# Nanobody designs against a Sunxiuqinia elliptica Hpt domain

This site on the Hpt domain-containing protein of Sunxiuqinia elliptica poses a problem of mixed chemistry. Its largely helical surface places nonpolar side chains among serines, glutamines and charged residues, so a binder must cover hydrophobic patches while satisfying the polar groups beside them. Every structure and binding outcome described here was computed, not measured.

Target sequence: MSNKKNITSYSLKTVRAFAQDDEQSLRLILQSFVSSSQENLQRLKHDLKEGDSDELAELAHKMLAMFRQLEADEIVQLLKQLEEKNTPFEQREARAQQVIPLIEQLLQEIKTSYQLH

Starting nanobody: QVQLVESGGGLVQAGGSLRLSCAASRRISVFTYLAWFRQAPGKEREFVAKINSSRGSTTYGDSVKGRFTISRDNAEYLVYLQMDSLKPEDTAVYYCAALLIYPDGGIYDVEFYWGQGTQVTVSS

Predicted starting complex, target first:
């Protein structure tokens, strides 16, 4: 089991079910997901830098919907904690620092596996 | 906000038929794909049927091919699943689903939508 390379678990089962034996559809769905997630990651980093607590929570909510489809449970749980506005910003900032590298790793694995941009 | 609402589920004897409907809050042509999935108790969600919104082409899961038909009403907000020659193993909650890929800020976004589900029970 020492040959596993990803830090967090995820599944492409839902995406593959929509794509069904159509490789072009699969690549389109995955490329759209990767591109959108990369943009959202940059916005997340910006919101952290600026201390924009409400913007951070709204962005986490948007990202949650997408990562649930990948069954990325660890990422989902961390995004839920970012979404909770009643938690002090410093605590949510700590959760954001945890989730960013996990999302970056997941996106890189998908990009490498499917030779996406 | 997109909403999908299934109807038409129920109890039917083996060999019987049912037609499920999915009412969408947006025109069917807006979505890239519309699909039906199902989930029996204790099992993973299973793909049933998909229709490509723009081309009308259809795809079916192996277990339902030849028995089920997905269709749509382009003038309305409806997708159908006609289920014929029903078997007890078709017993499940059936979910309407949609995939939307759309441009946003110079890139494409992707969104998945799911209905609440409708129960189909096939008795022997």
């Amino acid at each position: 089991m020492s040959n596993k390379k990803n830090i967090t678990s995820y599944s492409l089962k839902t995406v593959r079910a929509f794509a069904q034996d159509d490789e072009q559809s699969l690549r389109l769905i995955l490329q759209s997901f990767v591109s959108s997630s990369q943009e959202n990651l940059q916005r997340l980093k910006h919101d952290l830098k600026e201390g924009d607590s409400d913007e951070l929570a709204e962005l986490a909510h948007k990202m949650l919907a997408m990562f649930r489809q990948l069954e990325a449970d660890e990422i989902v749980q961390l995004l839920k904690q970012l979404e909770e506005k009643n938690t002090p910003f410093e605590q949510r900032e700590a959760r954001a620092q945890q989730v960013i590298p996990l999302i970056e790793q997941l996106l890189q694995e998908i990009k490498t596996s499917y030779q996406l941009h | 906000q997109v909403q999908l609402v299934e109807s038409g589920g129920g109890l039917v004897q083996a060999g019987g038929s049912l037609r499920l409907s999915c009412a969408a809050s947006r025109r069917i042509s807006v979505f890239t794909y519309l699909a039906w999935f199902r989930q029996a108790p204790g099992k993973e969600r299973e793909f049933v049927a998909k229709i490509n919104s723009s081309r009308g082409s259809t795809t079916y899961g192996d277990s339902v091919k030849g028995r089920f038909t997905i269709s749509r009403d382009n003038a309305e907000y409806l997708v159908y699943l006609q289920m014929d020659s029903l078997k007890p193993e078709d017993t499940a909650v059936y979910y309407c689903a949609a995939l939307l890929i759309y441009p946003d800020g110079g890139i494409y976004d992707v969104e998945f939508y799911w209905g609440q589900g409708t129960q189909v029970t096939v008795s022997s």

Numbering is sequential along each chain, with no antibody scheme applied. All mutations are in the binder, whose variable loops are CDR1, CDR2 and CDR3.

## Y33I, D104N and I107V

Combining Y33I in CDR1 with D104N and I107V in CDR3 strengthened the modelled interaction. Ile33 kept the tyrosine's packing on target Phe18 but lost its contacts with Ser25, and binder Ala97 also reached Phe18. Val107 covered only target Ser35, giving up Ser36 and Glu39. Position 104 remained peripheral, although removing its negative charge near target Glu39 may have helped. All three mutations were carried forward.

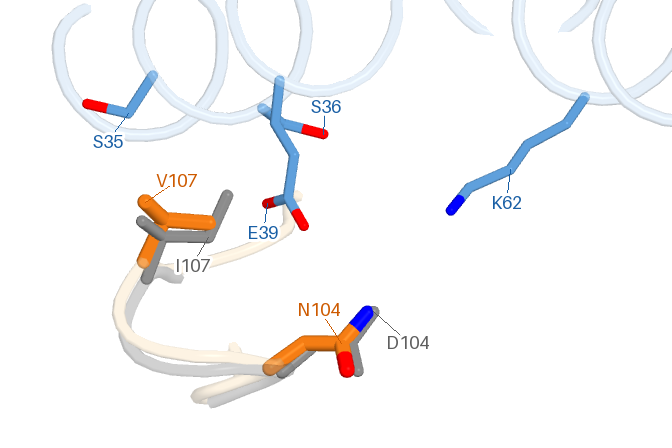
I107V and D104N near target Ser35, Ser36, Glu39 and Lys62, with old side chains gray, new ones orange and target residues blue. Dashes in these pictures mark polar contacts in a single prediction; only those that persist from model to model count as bonds in the text.

## K50F, G105H and V110I

With K50F in CDR2 and G105H and V110I in CDR3, predicted affinity was lower. Phe50 still lay against target Gln20 but could not replace the lysine's hydrogen bonds to the backbone of Phe18 and Ala19, a plausible cost. Ile110 traded target Met66 for Ile29, while position 105 still only grazed Glu39. The mutations were discarded.

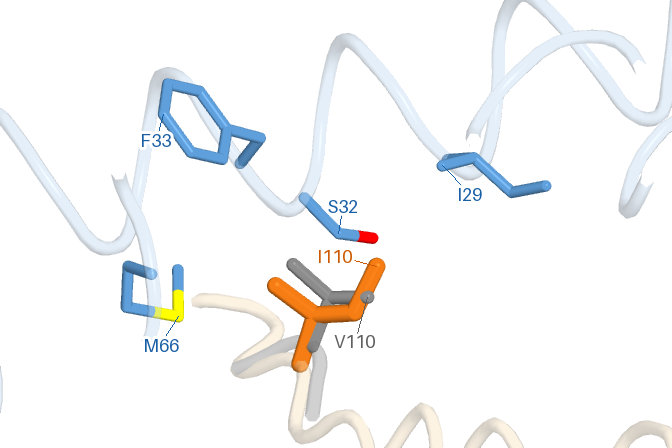
V110I beside target Ile29, Ser32, Phe33 and Met66.

## K50H and D109E

The design carrying K50H in CDR2 and D109E in CDR3 was predicted to bind better. His50 hydrogen-bonded to the backbone of target Phe18, though no longer to Ala19. Glu109 kept the hydrogen bond to target Ser36 and, being longer than aspartate, also formed a salt bridge with Lys62. Elsewhere, binder Asn52 gained a hydrogen bond to target Ser25, and binder Arg55 settled against target Asp22. This became the best design so far.

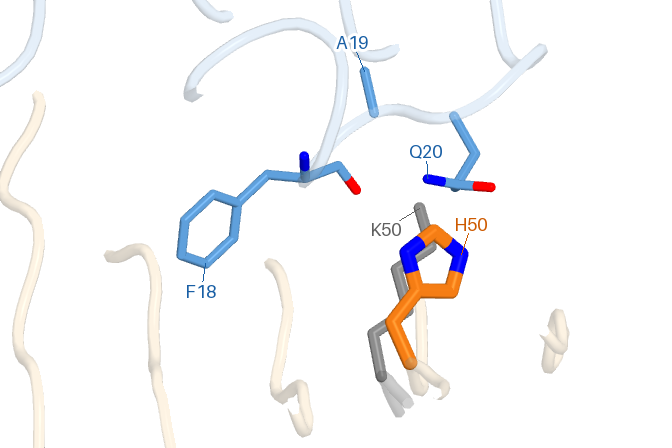
K50H beside target Phe18, Ala19 and Gln20.

## A97H, V107M and Y108L

Three CDR3 mutations, A97H, V107M and Y108L, made the modelled interaction much weaker. No reliable binding arrangement emerged, so the new contacts were unknown. In the best design so far, Ala97 lay against target Phe18, Val107 against Ser35, Ser36 and Glu39, and Tyr108 against Ser32. Histidine may have been too bulky beside Phe18, but the cause remained uncertain. None was retained.

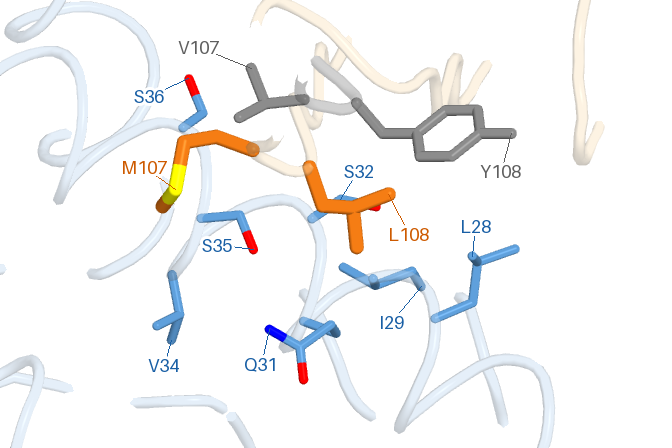
Y108L and V107M laid onto the earlier design's pose, near target Leu28, Ser32, Ser35 and Ser36.

## S54R, Y108I and F112Y

Predicted affinity was far lower after S54R in CDR2 and Y108I and F112Y in CDR3. Arg54 found no stable partner, while Ile108 stayed on target Ser32 and added a backbone hydrogen bond. Tyr112 kept target Phe18 and Gln69 but lost Thr14 and Met66, suggesting that its hydroxyl fitted poorly. Hydrogen bonds from binder Asn52 and Glu109 also disappeared, as did Val107's contact with target Ser35. The set was rejected.

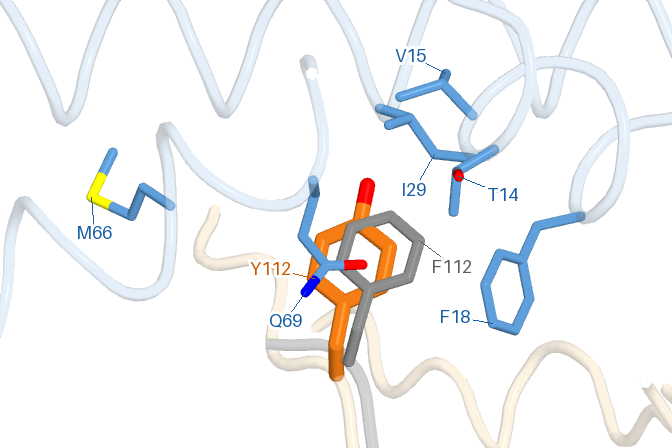
F112Y among target Thr14, Phe18, Met66 and Gln69.

## I33V and H50K

Pairing I33V in CDR1 with H50K in CDR2 gave a design predicted to bind much worse. Local contacts did not explain this: Val33 still touched target Phe18, and Lys50 matched the histidine's interactions. However, binder Asn52 lost its hydrogen bond to target Ser25, and binder Arg55 lost its packing and salt bridge with target Asp22, hinting at a shift in CDR2. Neither mutation was kept.

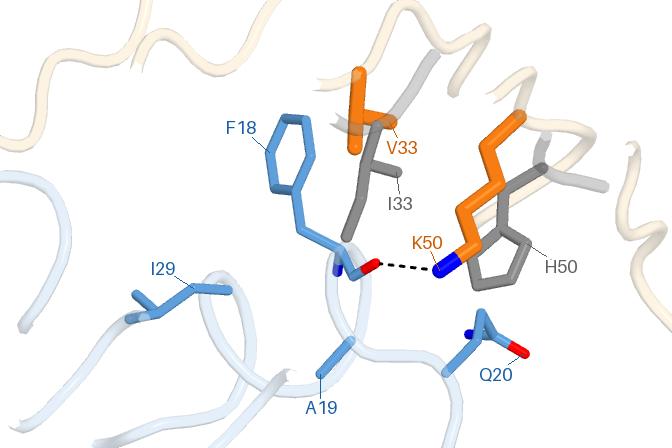
H50K and I33V near target Phe18, Ala19, Gln20 and Ile29.

## A35L and L99I

The modelled interaction became far weaker with A35L in CDR1 and L99I in CDR3. Leu35 pressed on target Phe18, which the alanine had only brushed, and Ile99 retained the leucine's contacts with Phe18 and Ile29. Binder Arg55 and Thr59 lost their packing on target Asp22 and Gln20, respectively. Extra bulk or altered branching around Phe18 may have displaced the binder. Both mutations were dropped.

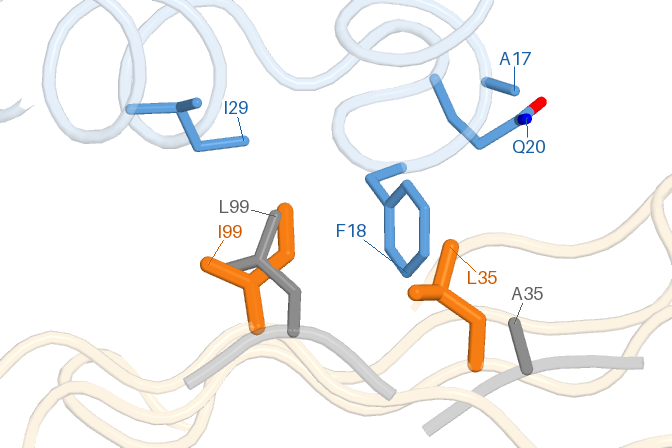
L99I and A35L near target Ala17, Phe18, Gln20 and Ile29.

## R55Y, A97K and A98E

R55Y in CDR2, together with A97K and A98E in CDR3, lowered predicted affinity greatly. Tyr55 hydrogen-bonded to target Gln24 but gave up the salt bridge with Asp22. Lys97 and Glu98 replaced alanines with charges near target Phe18, probably a poor match for that nonpolar ring. Binder Phe31 gained packing on target Ser25, Leu28 and Ile29, but framework Trp114 lost target Phe18 and Gln69. The design was set aside.

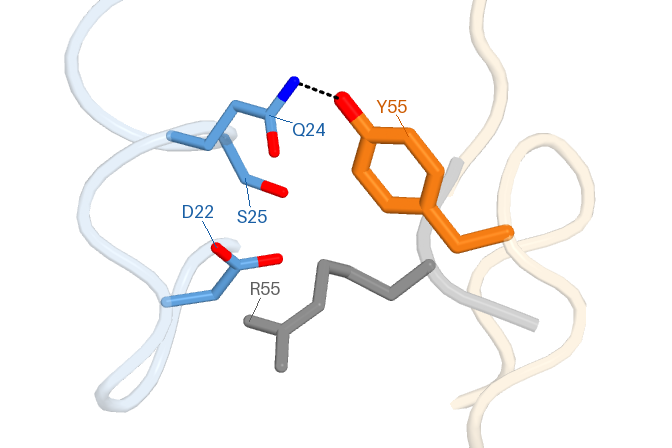
R55Y beside target Asp22, Gln24 and Ser25.

## H50K and R55G

With H50K and R55G, both in CDR2, the nanobody was predicted to bind worse. Lys50 regained the hydrogen bond to the backbone of target Ala19, but Gly55 had no side chain to pair with Asp22. Binder Asn52 again lost target Ser25. This happened both times lysine was restored, suggesting that histidine better supported the loop. His50 and Arg55 stayed.

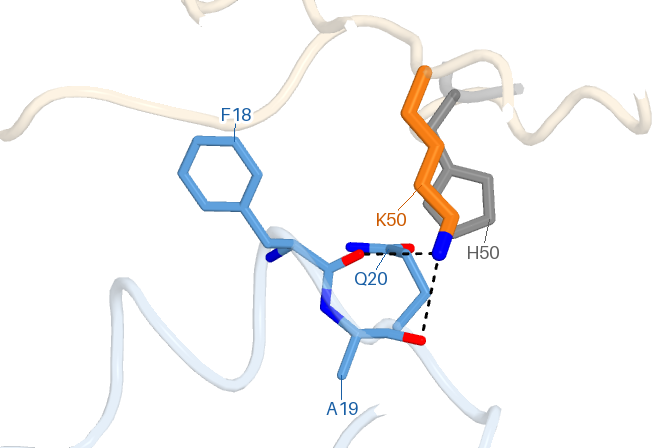
H50K beside target Phe18, Ala19 and Gln20.

## S54V, T59R and V110D

Predicted affinity was about the same with S54V and T59R in CDR2 and V110D in CDR3. Val54 gained packing on target Gln24, whereas Arg59 largely lost the threonine's contact with Gln20. Asp110 lay against target Ile29 and Ser32, leaving Phe33 and Met66. Either these positions were tolerant or gains offset losses. The best design so far remained in place.

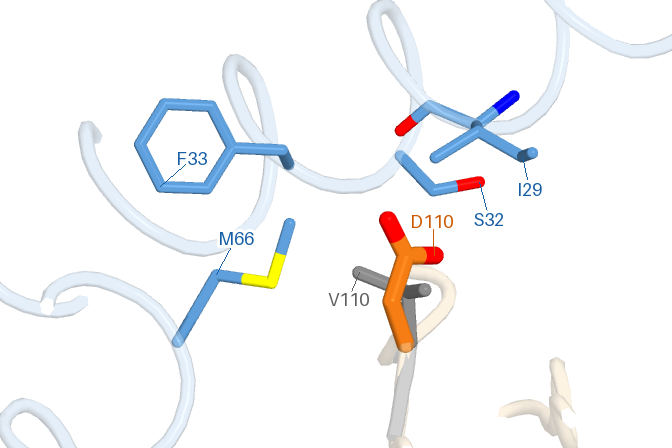
V110D beside target Ile29, Ser32, Phe33 and Met66.

## S54N and I101V

S54N in CDR2 and I101V in CDR3 left the modelled interaction essentially unchanged. Asn54 hydrogen-bonded to target Ser25, which the serine had scarcely reached. The shorter Val101 kept target Leu28 but lost Ile29. The polar gain may have balanced the lost packing, and neither mutation was adopted.

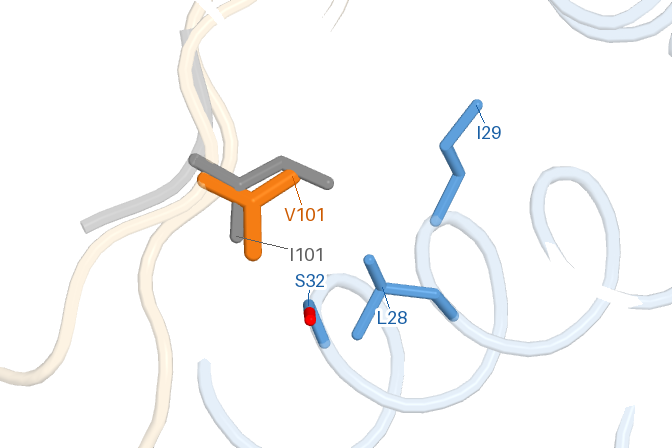
I101V beside target Leu28, Ile29 and Ser32.

## S54Q and L99D

The combination of S54Q in CDR2 and L99D in CDR3 was predicted to bind far worse, and its position on the target could not be modelled reliably. Ser54 had been marginal, whereas Leu99 had bridged target Phe18 and Ile29. Putting a carboxylate against those hydrophobic side chains was the likelier cause, since burying an unpaired charge is costly. Both were discarded.

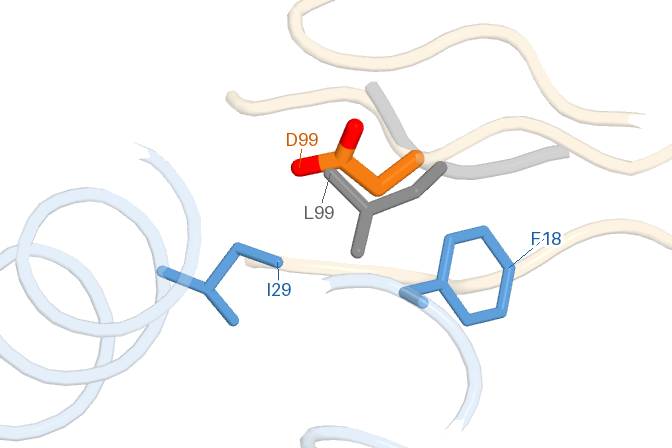
L99D beside target Phe18 and Ile29.

## V30G, F31W and Y108R

Introducing V30G and F31W in CDR1 with Y108R in CDR3 raised predicted affinity. Phe31 had made no lasting contact, but the larger Trp31 spread across target Ser25, Leu28 and Ile29, which plausibly contributed. Position 30 remained off the target, and Arg108 had only glancing contacts where the tyrosine had rested on Ser32. Binder Ala35 also closed on target Phe18. All three mutations were carried forward.

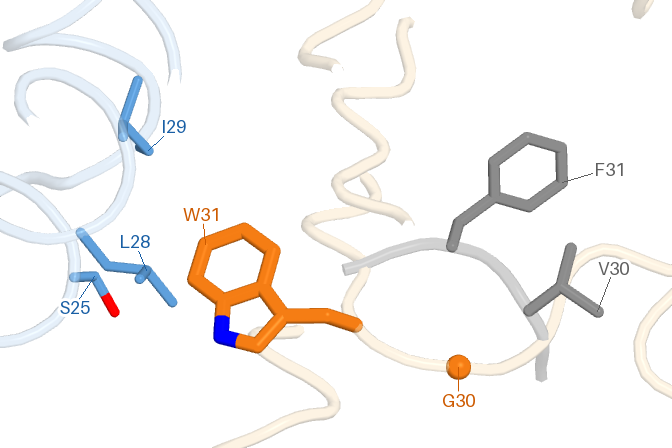
F31W and V30G near target Ser25, Leu28 and Ile29, with the old binder laid onto the new pose.

## N52T, A98E and V110Y

A much weaker modelled interaction followed N52T in CDR2 and A98E and V110Y in CDR3. Thr52 lost the asparagine's hydrogen bonds to target Asp22 and Ser25, binder Arg55 lost target Asp22 and Gln24, and Glu98 found no partner. Tyr110 extended the valine's packing to target Ile29, Phe33 and Gln69 and hydrogen-bonded to Gln69. These gains apparently could not offset the disruption of CDR2, and the set was rejected.

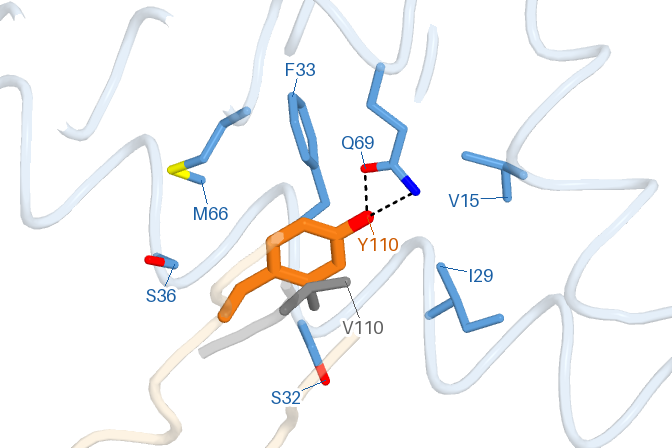
V110Y among target Ile29, Ser32, Phe33, Met66 and Gln69.

## W31T, T59Q and R108Q

Predicted affinity fell with W31T in CDR1, T59Q in CDR2 and R108Q in CDR3. Gln59 preserved the contact with target Gln20, and Gln108 restored packing on Ser32. The small Thr31, however, only skimmed target Leu28, so losing the tryptophan's broad coverage was the probable cause. None was kept.

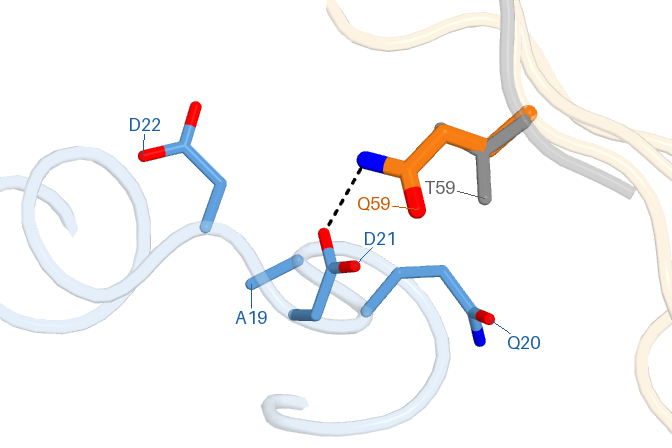
T59Q beside target Ala19, Gln20, Asp21 and Asp22.

## The final design

The best design overall carried V30G, F31W, Y33I, K50H, D104N, I107V, Y108R and D109E. It was predicted to bind far better than the starting nanobody, with a confidently modelled interface.

Final sequence: QVQLVESGGGLVQAGGSLRLSCAASRRISGWTILAWFRQAPGKEREFVAHINSSRGSTTYGDSVKGRFTISRDNAEYLVYLQMDSLKPEDTAVYYCAALLIYPNGGVREVEFYWGQGTQVTVSS

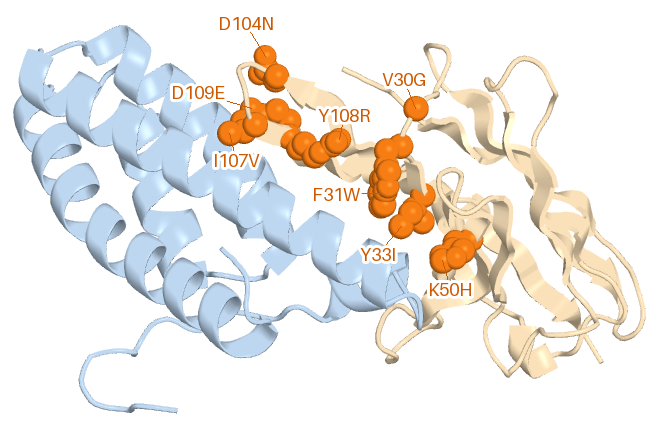
The final complex, with the target pale blue, the binder pale orange and side chains differing from the start as orange spheres.

## What the predictions favor

Because mutations were tested in groups, these preferences are inferences. The predictions favored a close-fitting nonpolar enclosure for target Phe18, formed by binder Ile33, Ala35, Phe37, Ala97, Leu99, Phe112 and Trp114. The neighboring Leu28 and Ile29 patch suited a large aromatic at binder position 31, alongside aliphatic Ile101.

Around this core, they favored matched polar partners: binder His50 for the backbone of target Phe18, Asn52 for Asp22 and Ser25, and Arg55 for Asp22 and Gln24. Acidic binder residues Glu44 and Glu109 paired with target Lys13 and Lys62, respectively.

Changes to avoid were added bulk or charge at binder positions 35 and 97 to 99, and anything that detached CDR2 from target Asp22 and Ser25. Designs that gained local contacts while losing this polar network were consistently predicted to bind worse.